# Mutations in a minibinder against a Pleosporales Ecp2 domain protein

The target was an Ecp2 effector protein domain-containing protein from the fungal order Pleosporales; the sequence used may represent a single domain. The site comprised a face of β-strands and the adjoining loop residues.

Target sequence: MYLFTFTAILASAVTTASAAGCYSETGPGWGDLRQAANNAADAVCNGDSGGVAGNFDGNSKYACRNLGETMKAEFWVTGTGSLSDQDCKFGLKEEINGCGWGGENTHGSFYYRSDPNDGQC

Starting minibinder, 86 residues: SERRALVDRYARQFREEVAAGLEELLQRRGVSPEKLERFRRISAELEAYFEQLKEEAEQFTLAMIEMMARQAFRQIGKLAKRLLAQ

Predicted complex (target, then binder):
């Protein structure tokens, strides 16, 4: 029965496909504000109050930055352990630069979400 | 497992309550066939997302699973709101 062999091949393809990834066009995309979103990720990952880097005990941290008058970026980081500013910036920016309408994914031991939305923080 | 059961519960809630209710709302409001087809396609993509999340459930904490599931609910709600506003 070749079903087991094809299942193993499909399982390999499935393991490269994740439940996480880029959002579909359900809301606004980054558009011309992608650079502003990257700057916002830098800001929320620096060790200032309201940041999303640092120590986690299985919880989520949230931050919001306005990208202009009509759009905001919402960020979440979830995990356990210590998250450096540099790793935080990398993880959030992967979802900005790799995904036109935002996305969510694991990078290292942390789960990241970068989501463009209408309105203000 | 508890994680897979949680994903199953969210997937059923998504399909039977959230997506079904929003599709019915869009139909009652008379949205164009193109908009309804777009809603159905993205709804199907999010159902597939829940199937994949169930297969990968042991890789995530319960808090991560809840966050991922609630984001799917937010995504389909944002789409419905946008289609109604057009």
């Amino acid at each position: 029965m070749y079903l087991f062999t094809f299942t193993a091949i499909l399982a390999s393809a499935v393991t490269t496909a994740s439940a996480a990834g880029c959002y579909s066009e359900t809301g606004p995309g980054w558009g011309d504000l992608r650079q502003a979103a990257n700057n916002a990720a830098d800001a929320v990952c620096n060790g200032d109050s309201g940041g999303v880097a640092g120590n986690f005990d299985g919880n989520s941290k949230y931050a919001c930055r306005n990208l202009g008058e009509t759009m905001k970026a919402e960020f979440w980081v979830t995990g356990t352990g210590s998250l450096s500013d540099q790793d935080c910036k990398f993880g959030l920016k992967e979802e900005i630069n790799g995904c036109g309408w935002g996305g969510e994914n694991t990078h290292g031991s942390f789960y990241y979400r970068s989501d463009p939305n209408d309105g203000q923080c | 497992s508890e994680r897979r059961a949680l994903v199953d519960r969210y997937a059923r809630q998504f399909r039977e309550e959230v997506a079904a209710g929003l599709e019915e709302l869009l139909q009652r409001r008379g949205v164009s066939p193109e908009k309804l087809e777009r809603f159905r396609r993205i709804s199907a993509e999010l159902e597939a997302y829940f199937e994949q999340l169930k297969e990968e459930a042991e890789q995530f904490t319960l808090a991560m699973i809840e966050m991922m599931a609630r984001q799917a609910f937010r995504q389909i709600g944002k789409l419905a709101k946008r289609l109604l506003a057009q």

The target's strands presented Y111 beside a charged cluster of E104, R113 and D115, while its loop from A17 to P28 offered mostly small side chains and Y23. Helix 2 of the binder lay mainly along that loop, and helix 3 spanned both loop and strands.

All structures and changes in binding described here came from computation, not experiment. Each step was made on, and compared with, the best design up to that point, called the reference.

## Q13→L, M67→Q and Q75→E

Together, Q13→L, M67→Q and Q75→E greatly reduced predicted binding. The variant could not be placed reliably on the target. In the reference, binder M67 lay against target T78, Y111 and R113, and binder Q75 hydrogen-bonded to target T26, while binder Q13 made no steady contact. A more polar side chain at 67 or a new acid at 75 could have been responsible.

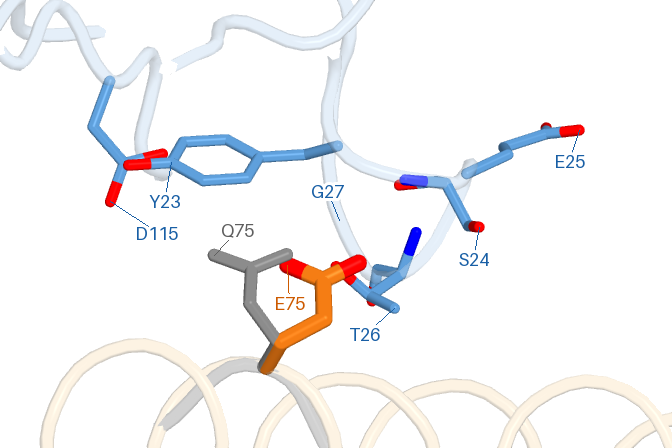
Q75→E laid onto the reference pose near target Y23, E25 and T26, with the old side chain gray, the new one orange and target residues blue. Only one of the repeated predictions is pictured each time, with dashes for its possible hydrogen bonds; a bond that most other predictions lack is treated as absent in the text.

## F60→M, Q71→H and K78→L

The variant carrying F60→M, Q71→H and K78→L was predicted to bind far worse, and its pose was uncertain. Binder F60 had rested on target Y111, Q71 had hydrogen-bonded to target Y23, R113 and D115, and K78 had engaged target D115 and N117. Leucine could supply neither the lysine's salt bridge nor its hydrogen bond, though any of the three mutations might have contributed.

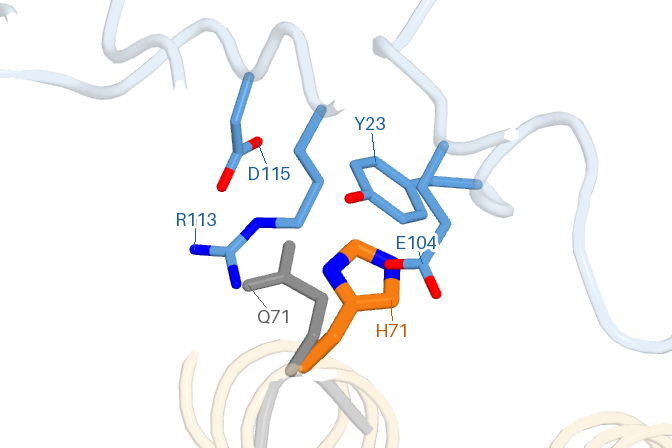
Q71→H laid onto the reference pose, with target Y23, E104, R113 and D115.

## R70→D

Predicted binding was greatly improved by R70→D. The binder's arginine had no steady partner, whereas the aspartate formed a salt bridge with target R113. Reversing the charge probably turned an unfavorable neighbor of that residue into a complementary one.

The surroundings shifted too. The backbone of binder M67 gained a hydrogen bond to target R113, and binder M68 reached target A19 and A20, although hydrogen bonds to target Y23 and E104 were lost. This variant became the reference.

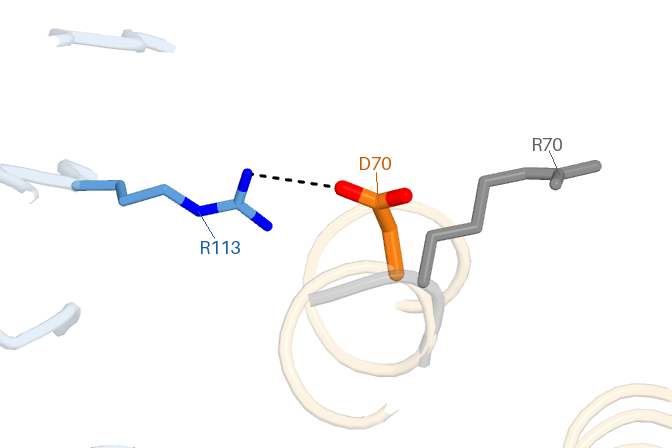
R70→D beside target R113.

## F60→M

On its own, F60→M was predicted to be severely damaging. From the loop between binder helices 2 and 3, the phenylalanine had leaned on target Y111, but methionine found no lasting contact. Both are hydrophobic, so the rigid, flat ring probably offered a fit that the flexible chain could not.

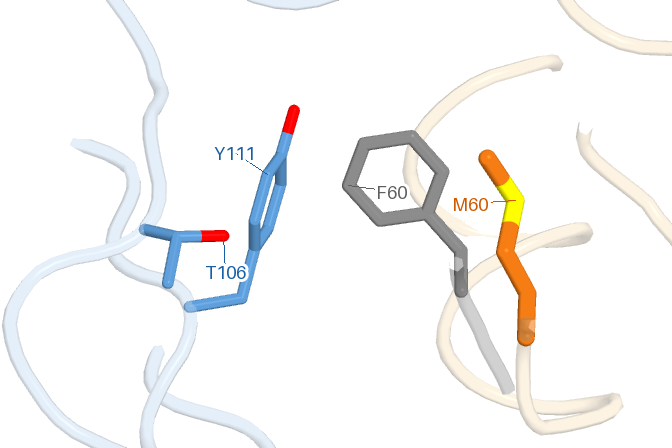
F60→M with target T106 and Y111.

## Y49→F, R74→Y and K78→R

Combining Y49→F, R74→Y and K78→R sharply reduced predicted binding. No dependable model of the complex emerged. Binder Y49 had contacted target A19, R74 had formed salt bridges with target E74 and D115, and K78 had also paired with target D115. Tyrosine removed one positive charge and arginine put the other on a bulkier group, but their effects could not be separated.

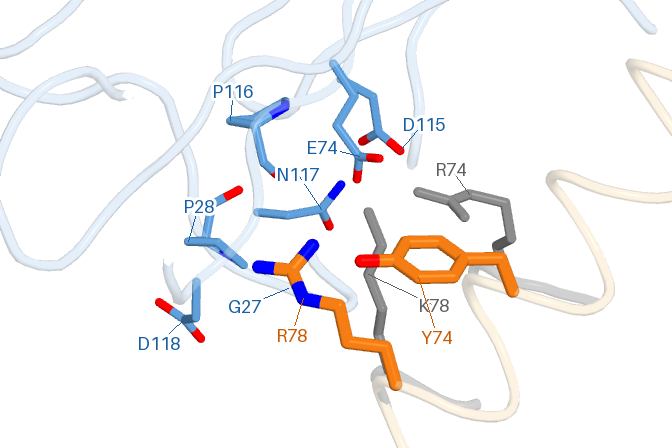
K78→R and R74→Y laid onto the reference pose near target E74, D115 and N117.

## Q52→M, M68→I and L79→A

With Q52→M, M68→I and L79→A, the binder was predicted to bind much worse and had no convincing placement. All three original side chains had provided packing: Q52 on target A17 to A19, M68 on target A19, A20 and Y111, and L79 on target T26. The β-branched isoleucine and the short alanine may have been unable to reach the same surfaces.

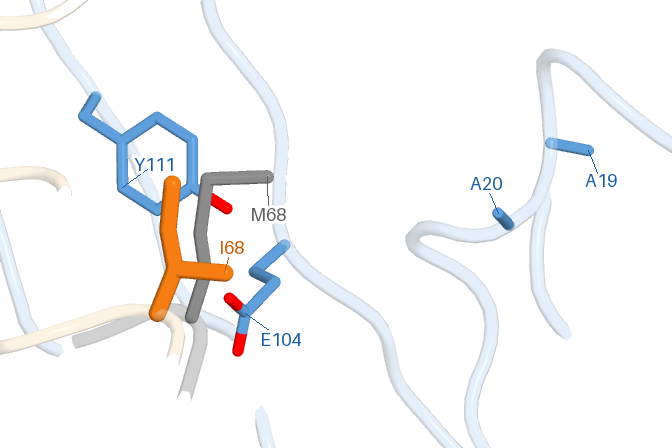
M68→I with target A19, A20, E104 and Y111.

## Y49→W

Y49→W left predicted binding essentially unchanged. Like the tyrosine, the tryptophan lay against target A19, and it added a hydrogen bond to that residue's backbone. Helix 3 gained some contacts and lost others. The position apparently had room for a larger aromatic ring without a net benefit, and the reference kept Y49.

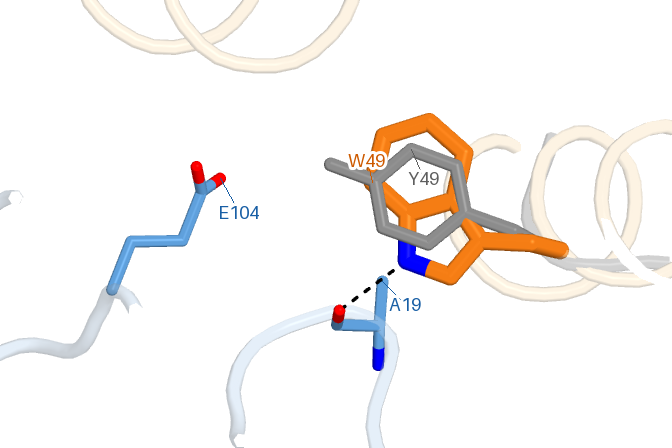
Y49→W beside target A19 and E104.

## Q71→E

The mutation Q71→E was predicted to be damaging. The glutamine had sat against target Y23 and E104. Glutamate kept the first contact and formed a salt bridge with target R113, but it also came close to the negative charge of target D115. With binder D70 already paired to the same arginine in the reference, a second acid may have added more repulsion than attraction.

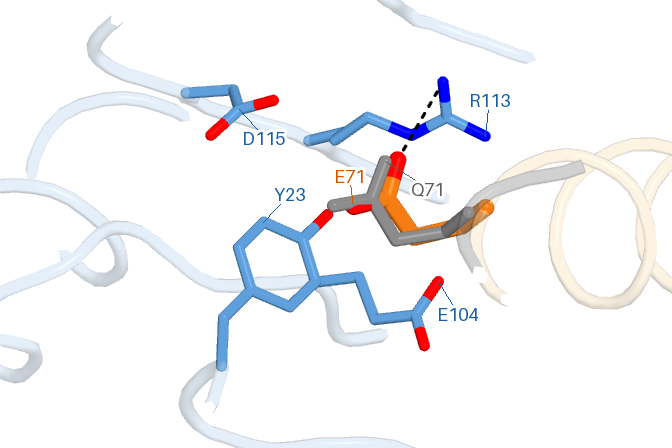
Q71→E among target Y23, E104, R113 and D115.

## M68→L

Predicted binding fell steeply with M68→L. Leucine retained the methionine's contacts with target A19, A20 and Y111 and also touched target E104, while binder F60 lost its contact with target Y111. A branched, nonpolar side chain may have fitted poorly beside the carboxylate, but the contacts did not explain so large an effect.

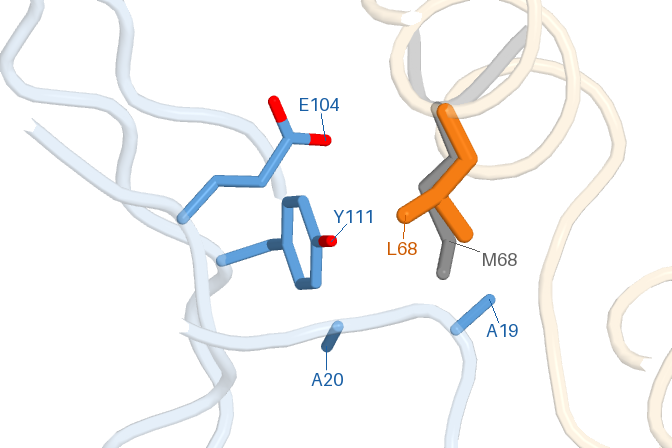
M68→L with target A19, A20, E104 and Y111.

## I42→G, F60→W and M64→S

I42→G, F60→W and M64→S were jointly predicted to be very damaging, and left the binder's position unresolved. Binder F60 and M64 had both lain against target Y111, so one partner of that ring became larger and the other small and polar. Binder I42 had only grazed target S24 and T26, though glycine there might have destabilized helix 2.

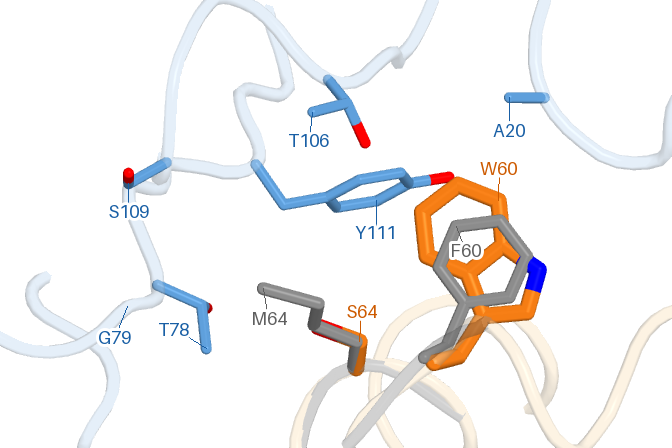
F60→W and M64→S laid onto the reference pose near target T78, T106 and Y111.

## E56→S, F60→Y and Q75→R

This step made E56→S, F60→Y and Q75→R, and predicted binding was reduced. Binder E56 had hydrogen-bonded to target S18 and the backbone of target A19; the shorter serine scarcely reached the loop. Binder R75 still lay on target Y23 and T26 but lacked the glutamine's hydrogen bond to the backbone of target S24. Since binder Y60 preserved the contact with target Y111, the missing hydrogen bonds seemed the likelier cause.

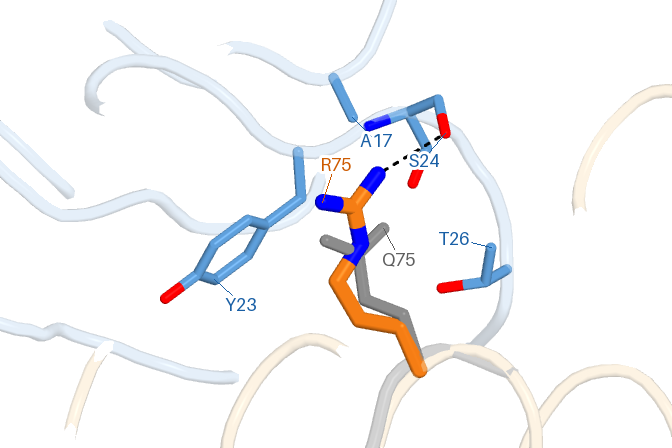
Q75→R with target Y23, S24 and T26.

## M68→K, Q71→A and R74→G

The combination of M68→K, Q71→A and R74→G was predicted to be advantageous. Binder K68 stayed against target Y111 while forming a salt bridge with target E104 and a hydrogen bond to the backbone of target A19. The small binder A71 fitted against target R113, and binder Y49 regained its hydrogen bond to target E104.

Glycine at binder position 74 gave up the salt bridges to target E74 and D115, but also removed a positive charge near target R113. That relief may have helped, although no mutation was tested alone. All three entered the reference, even though binder F60 no longer touched target Y111.

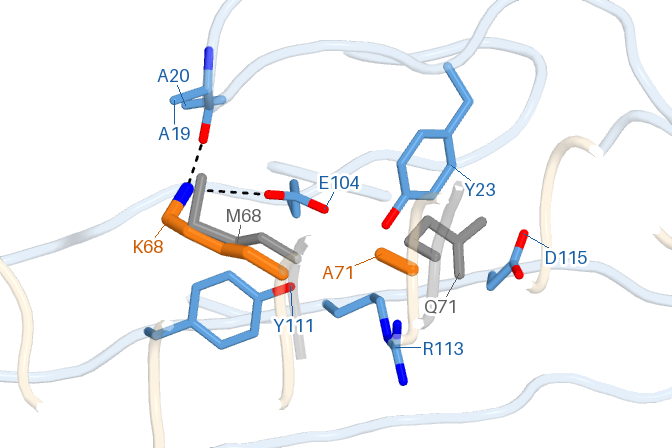
M68→K and Q71→A with target A19, E104, Y111 and R113.

## E45→F, Q52→D and D70→P

A large drop in predicted binding followed E45→F, Q52→D and D70→P. The complex could not be modelled with confidence. Binder E45 had hydrogen-bonded to target S24, and Q52 had touched target A19. Proline could not replace the salt bridge from binder D70 to target R113 and might also have kinked helix 3, making it a plausible but unproven culprit.

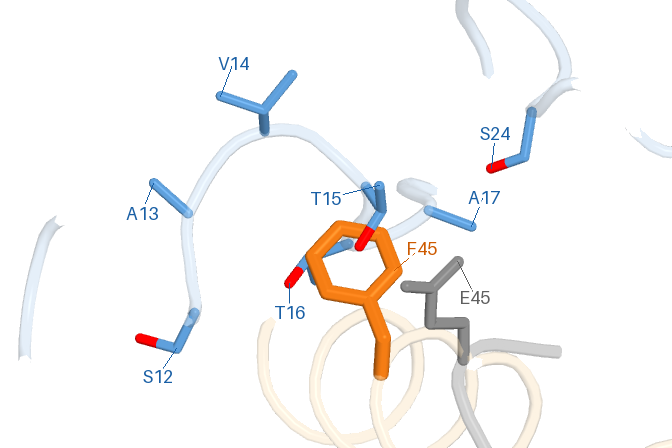
E45→F laid onto the reference pose, with target S12 to A17 and S24.

## Q52→R

Q52→R was predicted to be tolerated, with binding about the same. The glutamine had contacted target A19, and the longer arginine extended that packing to target S18. Its charge found no salt-bridge partner on this uncharged stretch of loop, which may explain the indifference. The reference kept Q52.

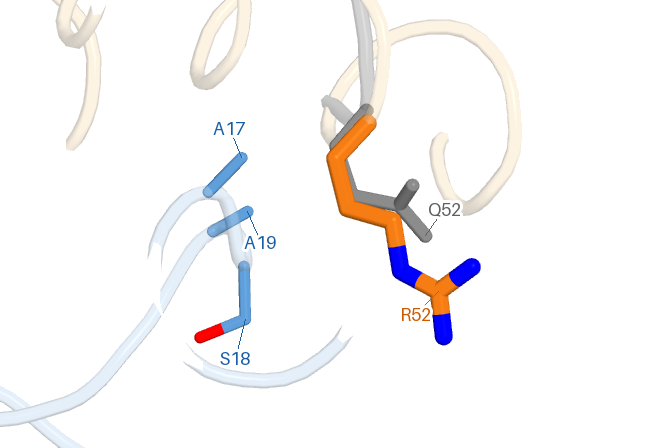
Q52→R beside target A17, S18 and A19.

## Q52→R, E58→G and K68→M

The variant with Q52→R, E58→G and K68→M was predicted to bind better. Binder M68 traded the lysine's salt bridge and hydrogen bond for packing on target A19 and A20, while remaining on target Y111. Binder R52 covered target A17 to A19 and hydrogen-bonded to the backbone of target S18, and binder E56 gained a hydrogen bond to the backbone of target A19.

Binder position 58 had no steady contact before or after, and Q52→R alone had been neutral. The methionine's nonpolar fit was therefore a reasonable explanation, though an indirect or joint effect remained possible. This variant became the reference.

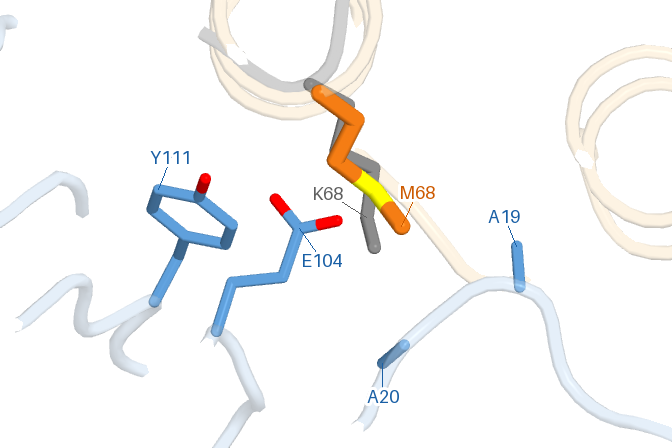
K68→M with target A19, A20, E104 and Y111.

## I42→T, R52→E and Q75→Y

Predicted binding was much reduced by I42→T, R52→E and Q75→Y, and no reliable pose was found. Binder I42 had been peripheral, but R52 had run along target A17 to A19, and Q75 had touched target Y23 while hydrogen-bonding to target T26. Glutamate lacked the arginine's reach and hydrogen-bond donors, and tyrosine may have been too bulky for the glutamine's place.

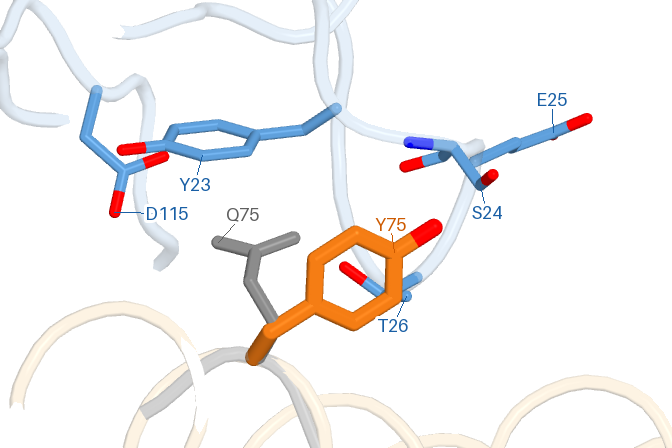
Q75→Y laid onto the reference pose near target Y23, S24 and T26.

## Y49→H, E56→W and L79→Q

Introducing Y49→H, E56→W and L79→Q was predicted to be highly damaging. The new contacts were too uncertain to interpret. Binder Y49 had hydrogen-bonded to target E104, E56 had done so to target S18 and A19, and L79 had covered target T26. Tryptophan could not accept hydrogen bonds as the carboxylate could, and the more polar histidine and glutamine may have packed less well.

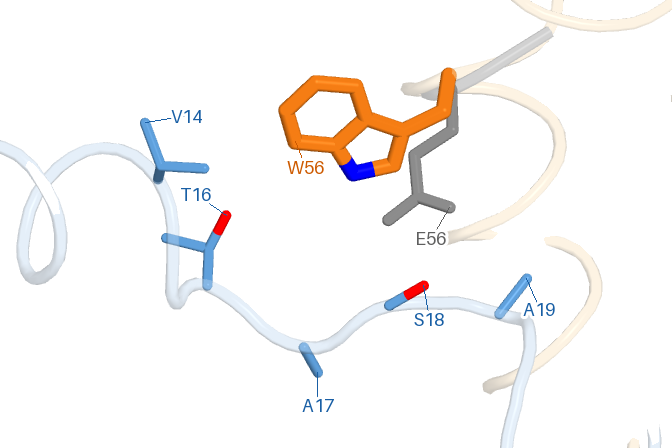
E56→W laid onto the reference pose near target A17, S18 and A19.

## R52→I, A71→Y and Q75→F

After R52→I, A71→Y and Q75→F, the design was predicted to bind far worse, with no well-defined pose. Binder A71 and Q75 had both sat against target Y23, where two aromatic rings may have caused crowding. The new side chains at 52 and 75 also could not hydrogen-bond to target S18 and T26.

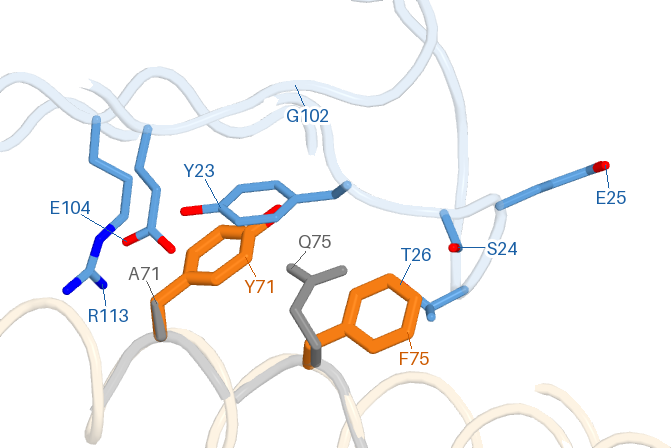
Q75→F and A71→Y laid onto the reference pose near target Y23, T26 and R113.

## The best design and what the target wanted

The best design carried Q52→R, E58→G, R70→D, Q71→A and R74→G, with position 68 back at its original methionine. It was predicted to bind far better than the start, and its interface was modelled with confidence.

Final sequence: SERRALVDRYARQFREEVAAGLEELLQRRGVSPEKLERFRRISAELEAYFERLKEEAGQFTLAMIEMMADAAFGQIGKLAKRLLAQ

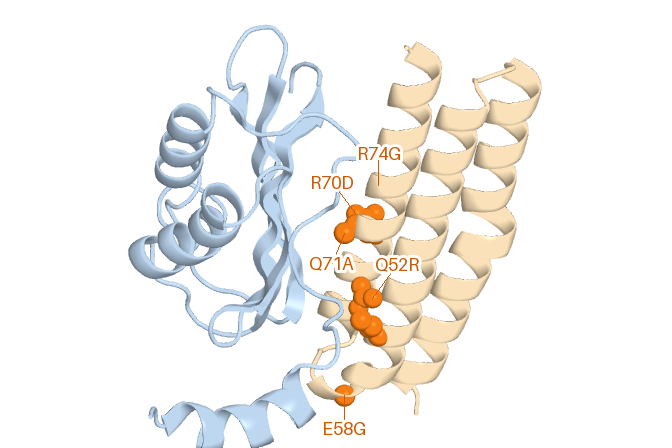
The whole final complex, with the target pale blue, the binder pale orange and side chains that differ from the start as orange spheres.

Over the strands, the predictions most clearly favored aspartate at binder position 70, paired with target R113. They also favored a nonpolar patch around target Y111, supplied by binder M64, M67 and M68, with F60 nearby on target T106. Single mutations supported phenylalanine over methionine at 60 and methionine over leucine at 68. Small residues at 71 and 74, and lysine at 78 facing target D115, were supported only by combined changes.

Along the target's loop, the favored design combined packing with hydrogen bonds. Binder Y49, R52 and E56 gathered around target A19, with tryptophan tolerated at 49 and glutamine at 52. Binder R38, E45 and Q75 hydrogen-bonded to the stretch from target S24 to T26, while L79 and R82 covered target T26 and G27.

The predictions disfavored a second acid at binder position 71, close to target D115, despite its salt bridge. Less directly, they argued against aromatic rings at 71 and 75, proline at 70, and giving up the hydrogen bonds at 56 and 75.